The binder covers a helical face of a STAS domain-containing protein from Emticicia, where basic side chains sit among a few hydrophobic ones, and it reaches the phenylalanine at the end of the target's acidic tail. It is a nanobody, numbered sequentially along its chain. Every structure and change in binding described here is predicted, not measured.

Target: MSYSVEKTEHYALIQLNESKFDKSITGEIEKQIVVLYREGLTNMIVDFSKVLEIDETGLSLLRKATRVCRTEQGLFIVCTKDDDILDLIDGEKIPEIVLLPTVDEGIDAVFMNDLENDFREENDDEFDLGEDNGFTEGKF

Starting nanobody: EVQLVESGGGLVQAGGSLRLSCAASGSTVSDSFMGWYRQAPGKQRVVVASIFSSGFIRYSNSVKGRFTISRDNAKNTVYLQMNSLKPEDTAVYYCWLLDSRGFEYWGQGTQVTVSS

Modelled complex:
Amino acid sequence: MSYSVEKTEHYALIQLNESKFDKSITGEIEKQIVVLYREGLTNMIVDFSKVLEIDETGLSLLRKATRVCRTEQGLFIVCTKDDDILDLIDGEKIPEIVLLPTVDEGIDAVFMNDLENDFREENDDEFDLGEDNGFTEGKF
Amino acid sequence: EVQLVESGGGLVQAGGSLRLSCAASGSTVSDSFMGWYRQAPGKQRVVVASIFSSGFIRYSNSVKGRFTISRDNAKNTVYLQMNSLKPEDTAVYYCWLLDSRGFEYWGQGTQVTVSS
């Protein structure tokens, strides 16, 4: 399989099995991100450990996905140790993207982000933790 | 170069209606993920409704059934029809666009005030 998706209560893990993150796969990955977002899994971890090349289409998808997750105070996390990939992504200056070496660190970051969001909501006493955050299905 | 210009805000009685418009230039609305956010006094800016490039639409639970997002591709404009308005809908409403390259853009905001 060119990729796999694991869903948990707190995050989705997308594991990329191809060495290229380019237009050959990004359309399919975008569709999966929209599905996950629709399902309320707005913390997403993408395992880039096998990825050696990324093109403009790939970089654009990372930028879009980061903003989409942030609409719900979620994180979009790219996990890799590859310095060339990290340099390319850093050069794009994508606001609020999270780059971490491993999936385990990505999971820790999701937990900390969810904890921080819970504190913020507690301090907003006039907002009952309510029923009004439903979003429905679609594509970007 | 991308610019979003909101219009249609104002003062309205509870139960009334308003229609917000967001005219875009420098980007094509049909190729973009777009939406409306609002920010009430002392609150965080939150998403109200969004429309995906595919045309798929999402609403927050607080406005579902009362608000309708739509777009007119020929005018490059996105709308928010707000019906059955409540005082709790009082906020500055912002148009938001995420373009095909992943860059986001915001309008200046338009005030909606709903009196009881």

At the outset, CDR1's F33 rests on target V68 and F140, while CDR2 meets V34, Y37 and F140. CDR3 lies along the helix bearing target R63, K64, R67 and T71.

## Candidate 1

We begin with F to W at position 56 in CDR2, which has no steady contact, and G to L at position 102 in CDR3, which grazes target S60, R63 and K64. With these edits, the predicted complex seems far more loosely bound, and no reliable pose emerges. Leucine may crowd the helix where glycine fits, but either edit could be responsible.

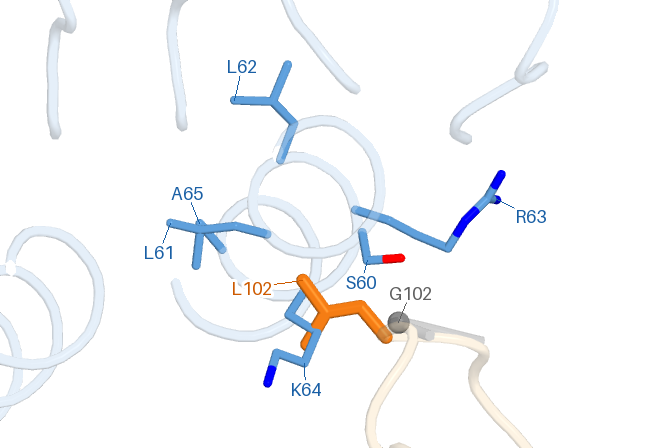
G to L at position 102, overlaid on the earlier pose near target S60, R63 and K64, with the old side chain gray, the new one orange and target residues blue. Only one of the repeated predictions is pictured each time, with dashes for its possible hydrogen bonds; only those that persist from model to model count as bonds in the text.

## Candidate 2

Here the edits are L to Y at position 98, where CDR3 lies against target K64 and R67, and G to V at position 102, beside target S60, R63 and K64. Together they are predicted to impair binding severely. The binder cannot be placed with confidence, perhaps because both edits add bulk facing one helix.

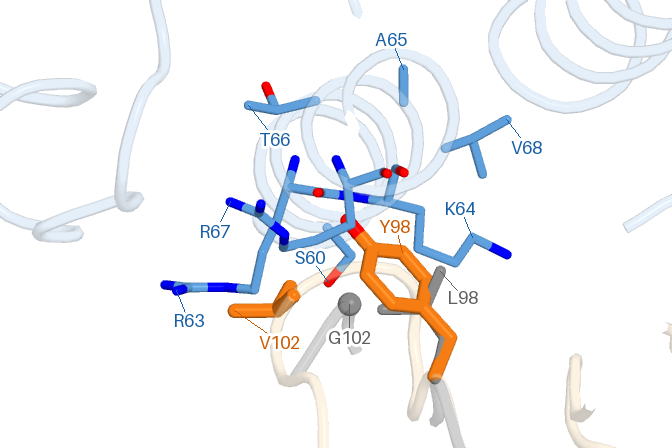
L to Y at position 98 and G to V at position 102, overlaid on the earlier pose near target R63, K64 and R67.

## Candidate 3

R to S at position 58 replaces a CDR2 arginine resting on target Y37, and L to W at position 98 replaces the leucine against target K64 and R67. The modelled complex is likely much looser than with the best design so far, and its pose is uncertain. Serine may fall short of Y37, or tryptophan may be too large.

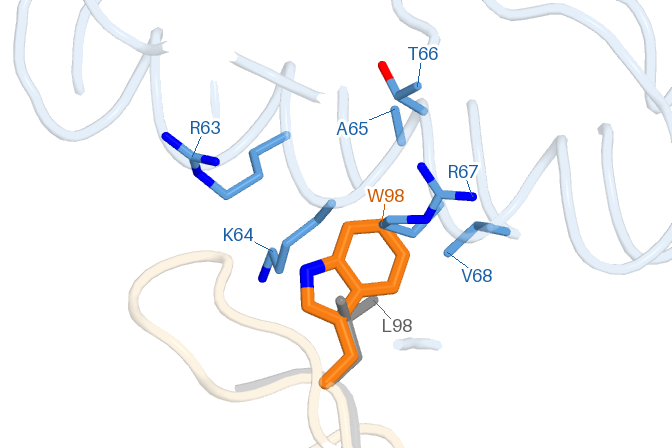
L to W at position 98, overlaid on the earlier pose near target K64, R67 and V68.

## Candidate 4

The same residues, contacting target Y37 and the K64 and R67 pair, now change from R to H at position 58 and L to E at position 98. This variant is expected to bind much more loosely, with no dependable pose. Glutamate might seem suited to basic neighbours, but leucine probably uses their aliphatic stems. The histidine could equally be at fault.

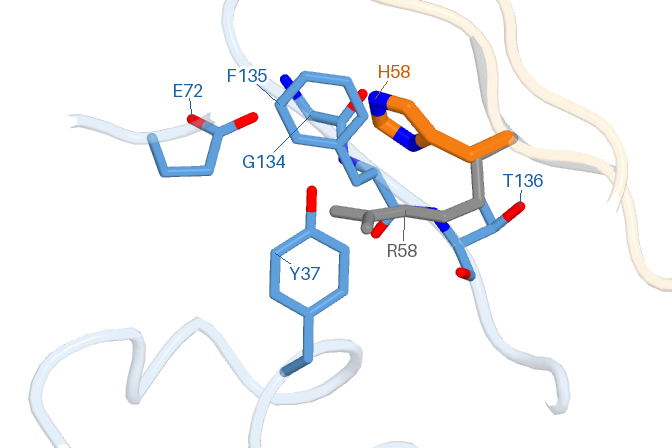
R to H at position 58, overlaid on the earlier pose near target Y37 and E72.

## Candidate 5

R to K at position 58, against target Y37, comes with R to Y at position 101, a CDR3 residue that brushes target S60 and R63. The predicted complex seems more tightly bound, and both edits carry forward.

The pose shifts. K58 still rests on target Y37, and adds a hydrogen bond to its backbone and a salt bridge with E72. Y101 makes a backbone hydrogen bond to target R63. Removing a positive charge beside this basic helix plausibly helps, though the two contributions cannot be separated.

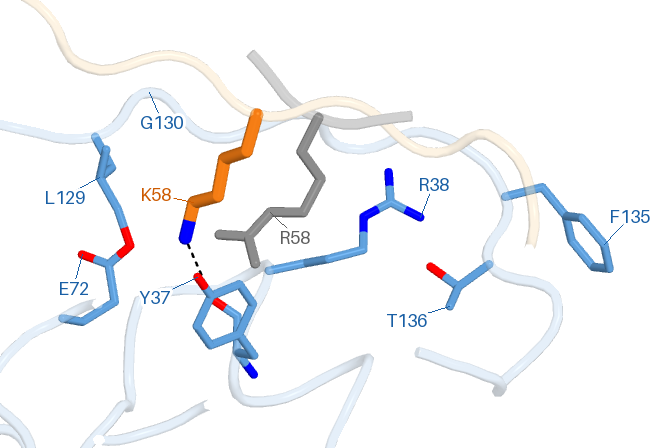
R to K at position 58, with target Y37, R38 and E72.

## Candidate 6

Y to D at position 59 alters a CDR2 residue in glancing contact with target D128, and G to I at position 102 alters the glycine beside target S60, R63 and K64. The pair is predicted to weaken binding greatly, leaving no credible pose. Aspartate may be repelled by D128, and position 102 again gains bulk.

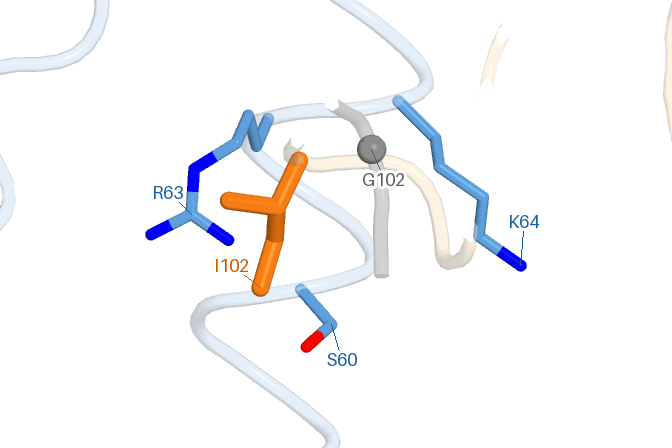
G to I at position 102, overlaid on the earlier pose near target S60, R63 and K64.

## Candidate 7

Next come W to F at position 96, where CDR3 leans on target T71, and G to Y at position 102, still skimming target S60, R63 and K64. The computed complex is likely far looser than with the best design so far, and its arrangement is unresolved. The smaller ring may lose T71, but the repeated losses with G102 replaced suggest that it needs glycine's size or backbone freedom.

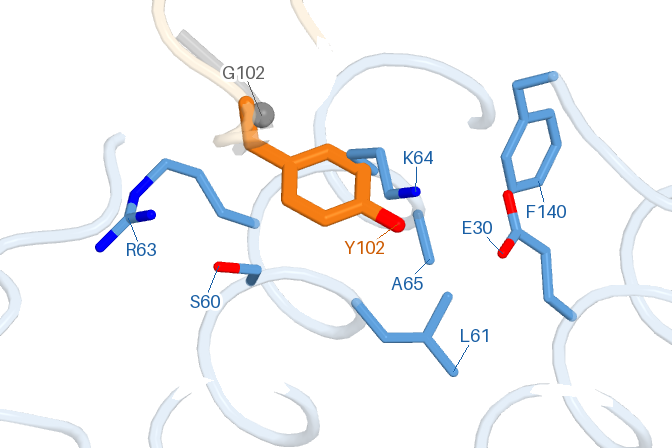
G to Y at position 102, overlaid on the earlier pose near target S60, R63 and K64.

## Candidate 8

K to W at position 58 replaces the lysine engaging target Y37 and E72, alongside L to Y at position 98, currently against target R67. The binder is expected to hold the target far more loosely, and no convincing pose appears. Tryptophan cannot form the salt bridge, although tyrosine at 98 was also part of an earlier loss.

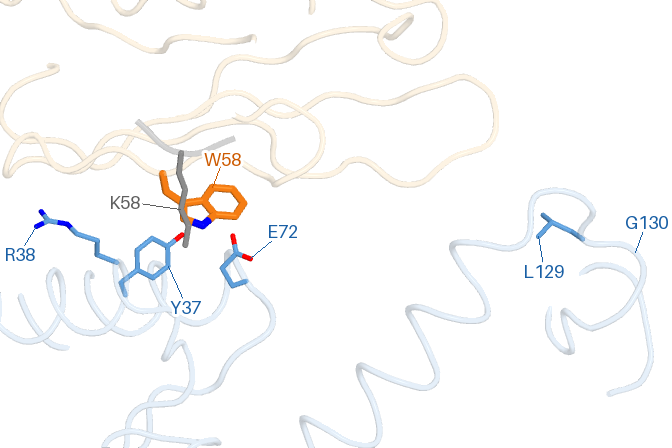
K to W at position 58, with target Y37, R38 and E72.

## Candidate 9

In CDR3, S to T at position 100, lightly touching target K64, joins E to L at position 104, which lies against target R67 and forms a salt bridge with it. The predicted complex seems much more loosely bound, without a trustworthy pose. Losing the charge pair is the likelier cause, though threonine is not cleared.

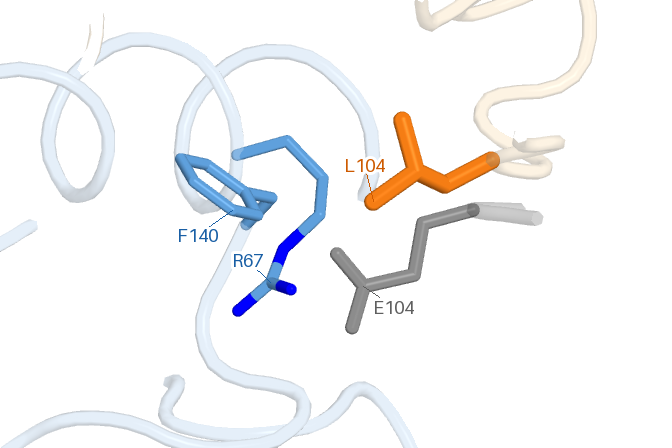
E to L at position 104, with target R67 and F140.

## Candidate 10

F to Y at position 103, on target R63, accompanies E to D at position 104, the partner of target R67. These edits have essentially no predicted effect on binding and are not kept. In a shifted pose, D104 retains the salt bridge, and Y103 both rests on and hydrogen bonds to R63. Y101 loses its bond to that arginine, which may offset the gain.

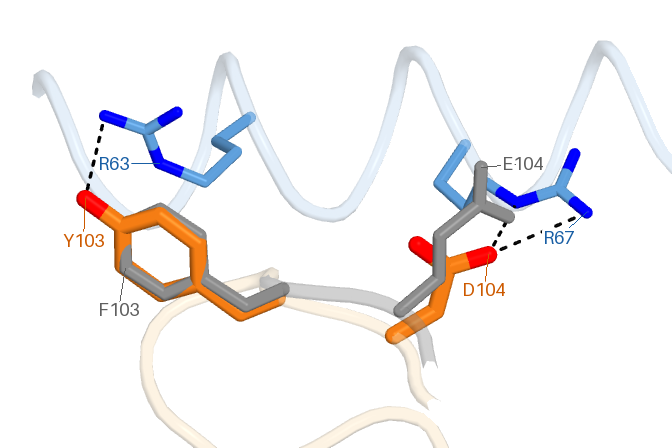
F to Y at position 103 and E to D at position 104, with target R63 and R67.

## Candidate 11

F to W at position 56 returns alone, the phenylalanine now lying against target R38 and D132. The modelled complex is likely tighter than with the best design so far, and the edit is kept.

W56 spreads across target Y37, R38 and G130, while K58 stops packing against Y37. The larger ring probably covers this junction of helix and tail better. The result also points toward G102 as candidate 1's problem, although the background has since changed.

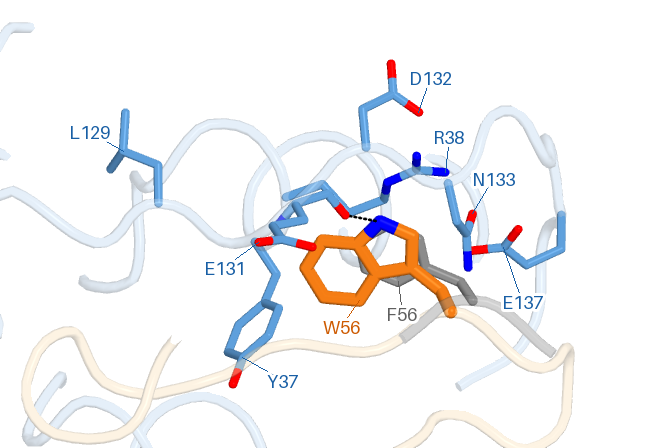
F to W at position 56, with target Y37, R38, E131 and D132.

## Candidate 12

L to V at position 98 trims the contact with target K64 and R67, and F to A at position 103 removes the ring on target R63. The variant is expected to bind much more loosely and has no well-defined pose. Both edits take away hydrophobic surface that probably supports CDR3 on the helix.

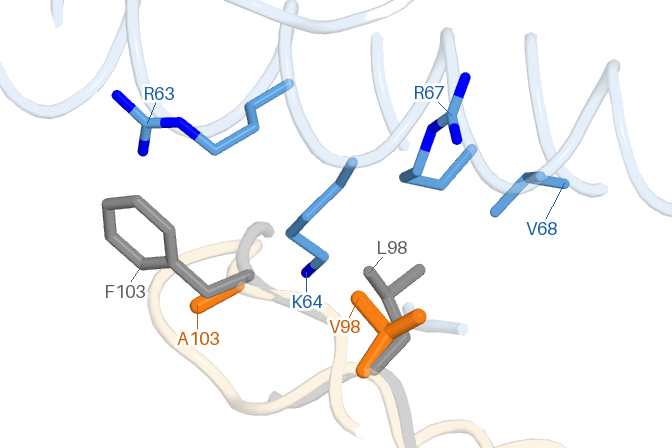
L to V at position 98 and F to A at position 103, overlaid on the earlier pose near target R63, K64 and R67.

## Candidate 13

E to D at position 104, opposite target R67, is now tried alone. The predicted complex seems about as tightly bound, so glutamate stays. Aspartate preserves the packing and salt bridge, W96 gains contact with R67, and Y101 loses its bond to target R63. Charge apparently matters more than length here.

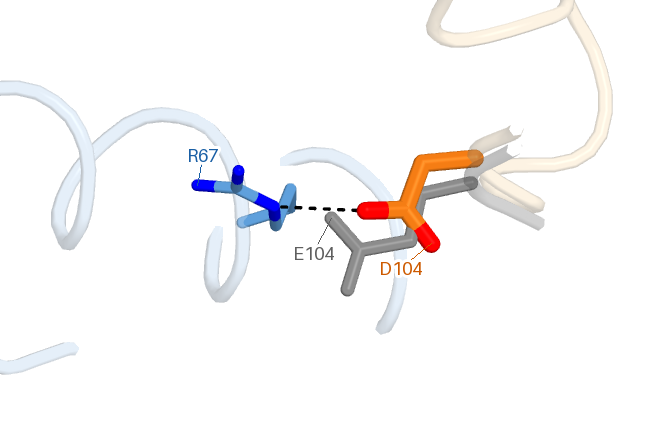
E to D at position 104, with target R67.

## Candidate 14

In CDR2, S to A at position 53 changes a serine whose backbone and side chain both hydrogen bond to the backbone of target F140. With it comes S to D at position 54, which skirts target E137, K139 and F140. The pair improves predicted binding, and both edits carry forward.

A53 keeps the backbone bond, D54 forms a salt bridge with target R38, and W56 loses contact with Y37. The new charge pair may outweigh the missing hydroxyl, but neither edit is tested alone.

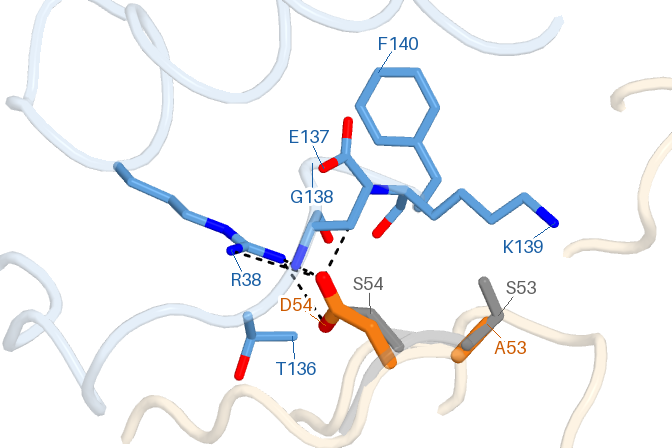
S to A at position 53 and S to D at position 54, with target R38, K139 and F140.

## Candidate 15

F to I at position 52 replaces a CDR2 ring touching target V34, Y37, R38 and F140, while F to W at position 103 enlarges the ring on target R63. The computed complex is likely little different from the best design so far, which stands.

W103 stays on R63, but I52 reaches only F140, and D54 loses its salt bridge. Compensation may come from F33, which gains target Y37 and a backbone bond to F140, and from A53, which meets target K139.

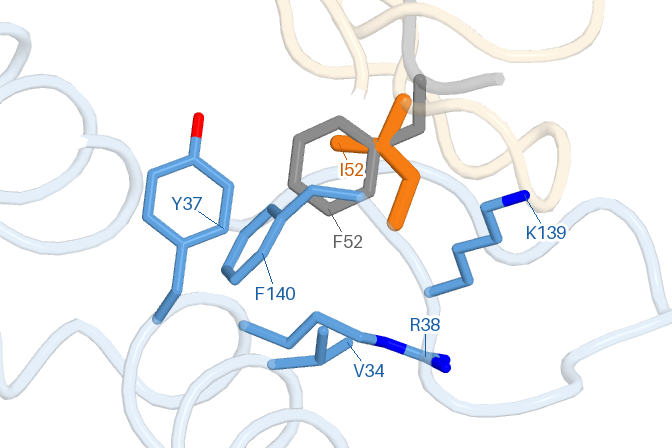
F to I at position 52, with target V34, Y37, R38 and F140.

## Candidate 16

F to H at position 52 puts a polar ring among the same target residues, V34, Y37, R38 and F140. The variant is expected to bind about as before and is not adopted. H52 loses V34, keeps the others and hydrogen bonds to R38, while D54 gains a bond to the backbone of target E137. Polar contacts seem to make up for lost packing.

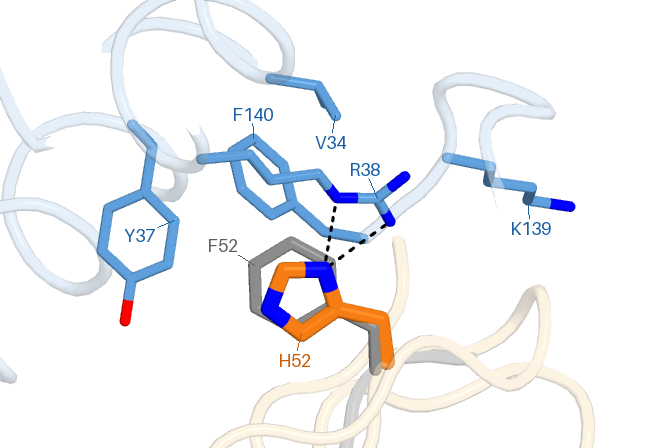
F to H at position 52, with target V34, Y37, R38 and F140.

## What the target wants

The best design overall is candidate 14, which carries A53, D54, W56, K58 and Y101. It is predicted to bind far better than the start, with a confidently modelled interface.

Final nanobody: EVQLVESGGGLVQAGGSLRLSCAASGSTVSDSFMGWYRQAPGKQRVVVASIFADGWIKYSNSVKGRFTISRDNAKNTVYLQMNSLKPEDTAVYYCWLLDSYGFEYWGQGTQVTVSS

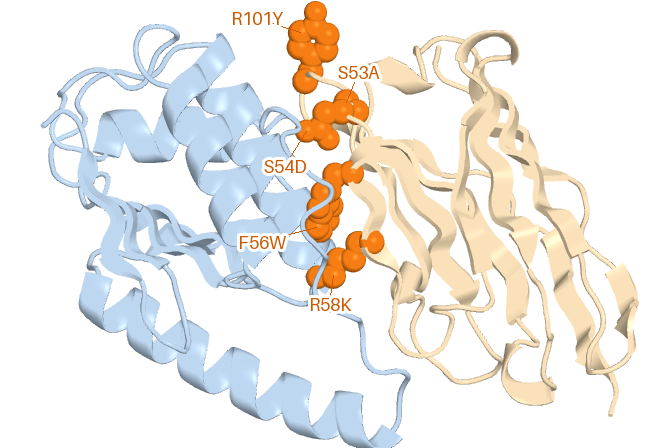
The whole final complex, with the target pale blue, the binder pale orange and side chains that differ from the start as orange spheres.

Along the basic helix, the predictions favor hydrophobic contact and a well-placed acid: binder W96 on target T71, L98 on R67, an aromatic at 103 on R63, and either acid at 104 paired with R67. They also favor tyrosine over arginine at 101, in combination with K58.

In CDR2, they favor D54 and W56 against target R38, K58 paired with target E72, and a backbone bond from position 53 to target F140. Position 52 tolerates phenylalanine, histidine or, alongside W103, isoleucine. Binder F33 covers target V68 and T71. The framework also holds the acidic tail, with binder R38, K43 and K64 pairing with target D125, D124 and D128 respectively, and binder V47 resting on target F127, though no edit tests these contacts.

The predictions argue against giving G102 a bulky side chain, replacing L98, removing the charge at 104, or putting serine, histidine or tryptophan at 58. Each of these warnings rests on paired edits, with the repeated losses at 98 and 102 making the strongest case.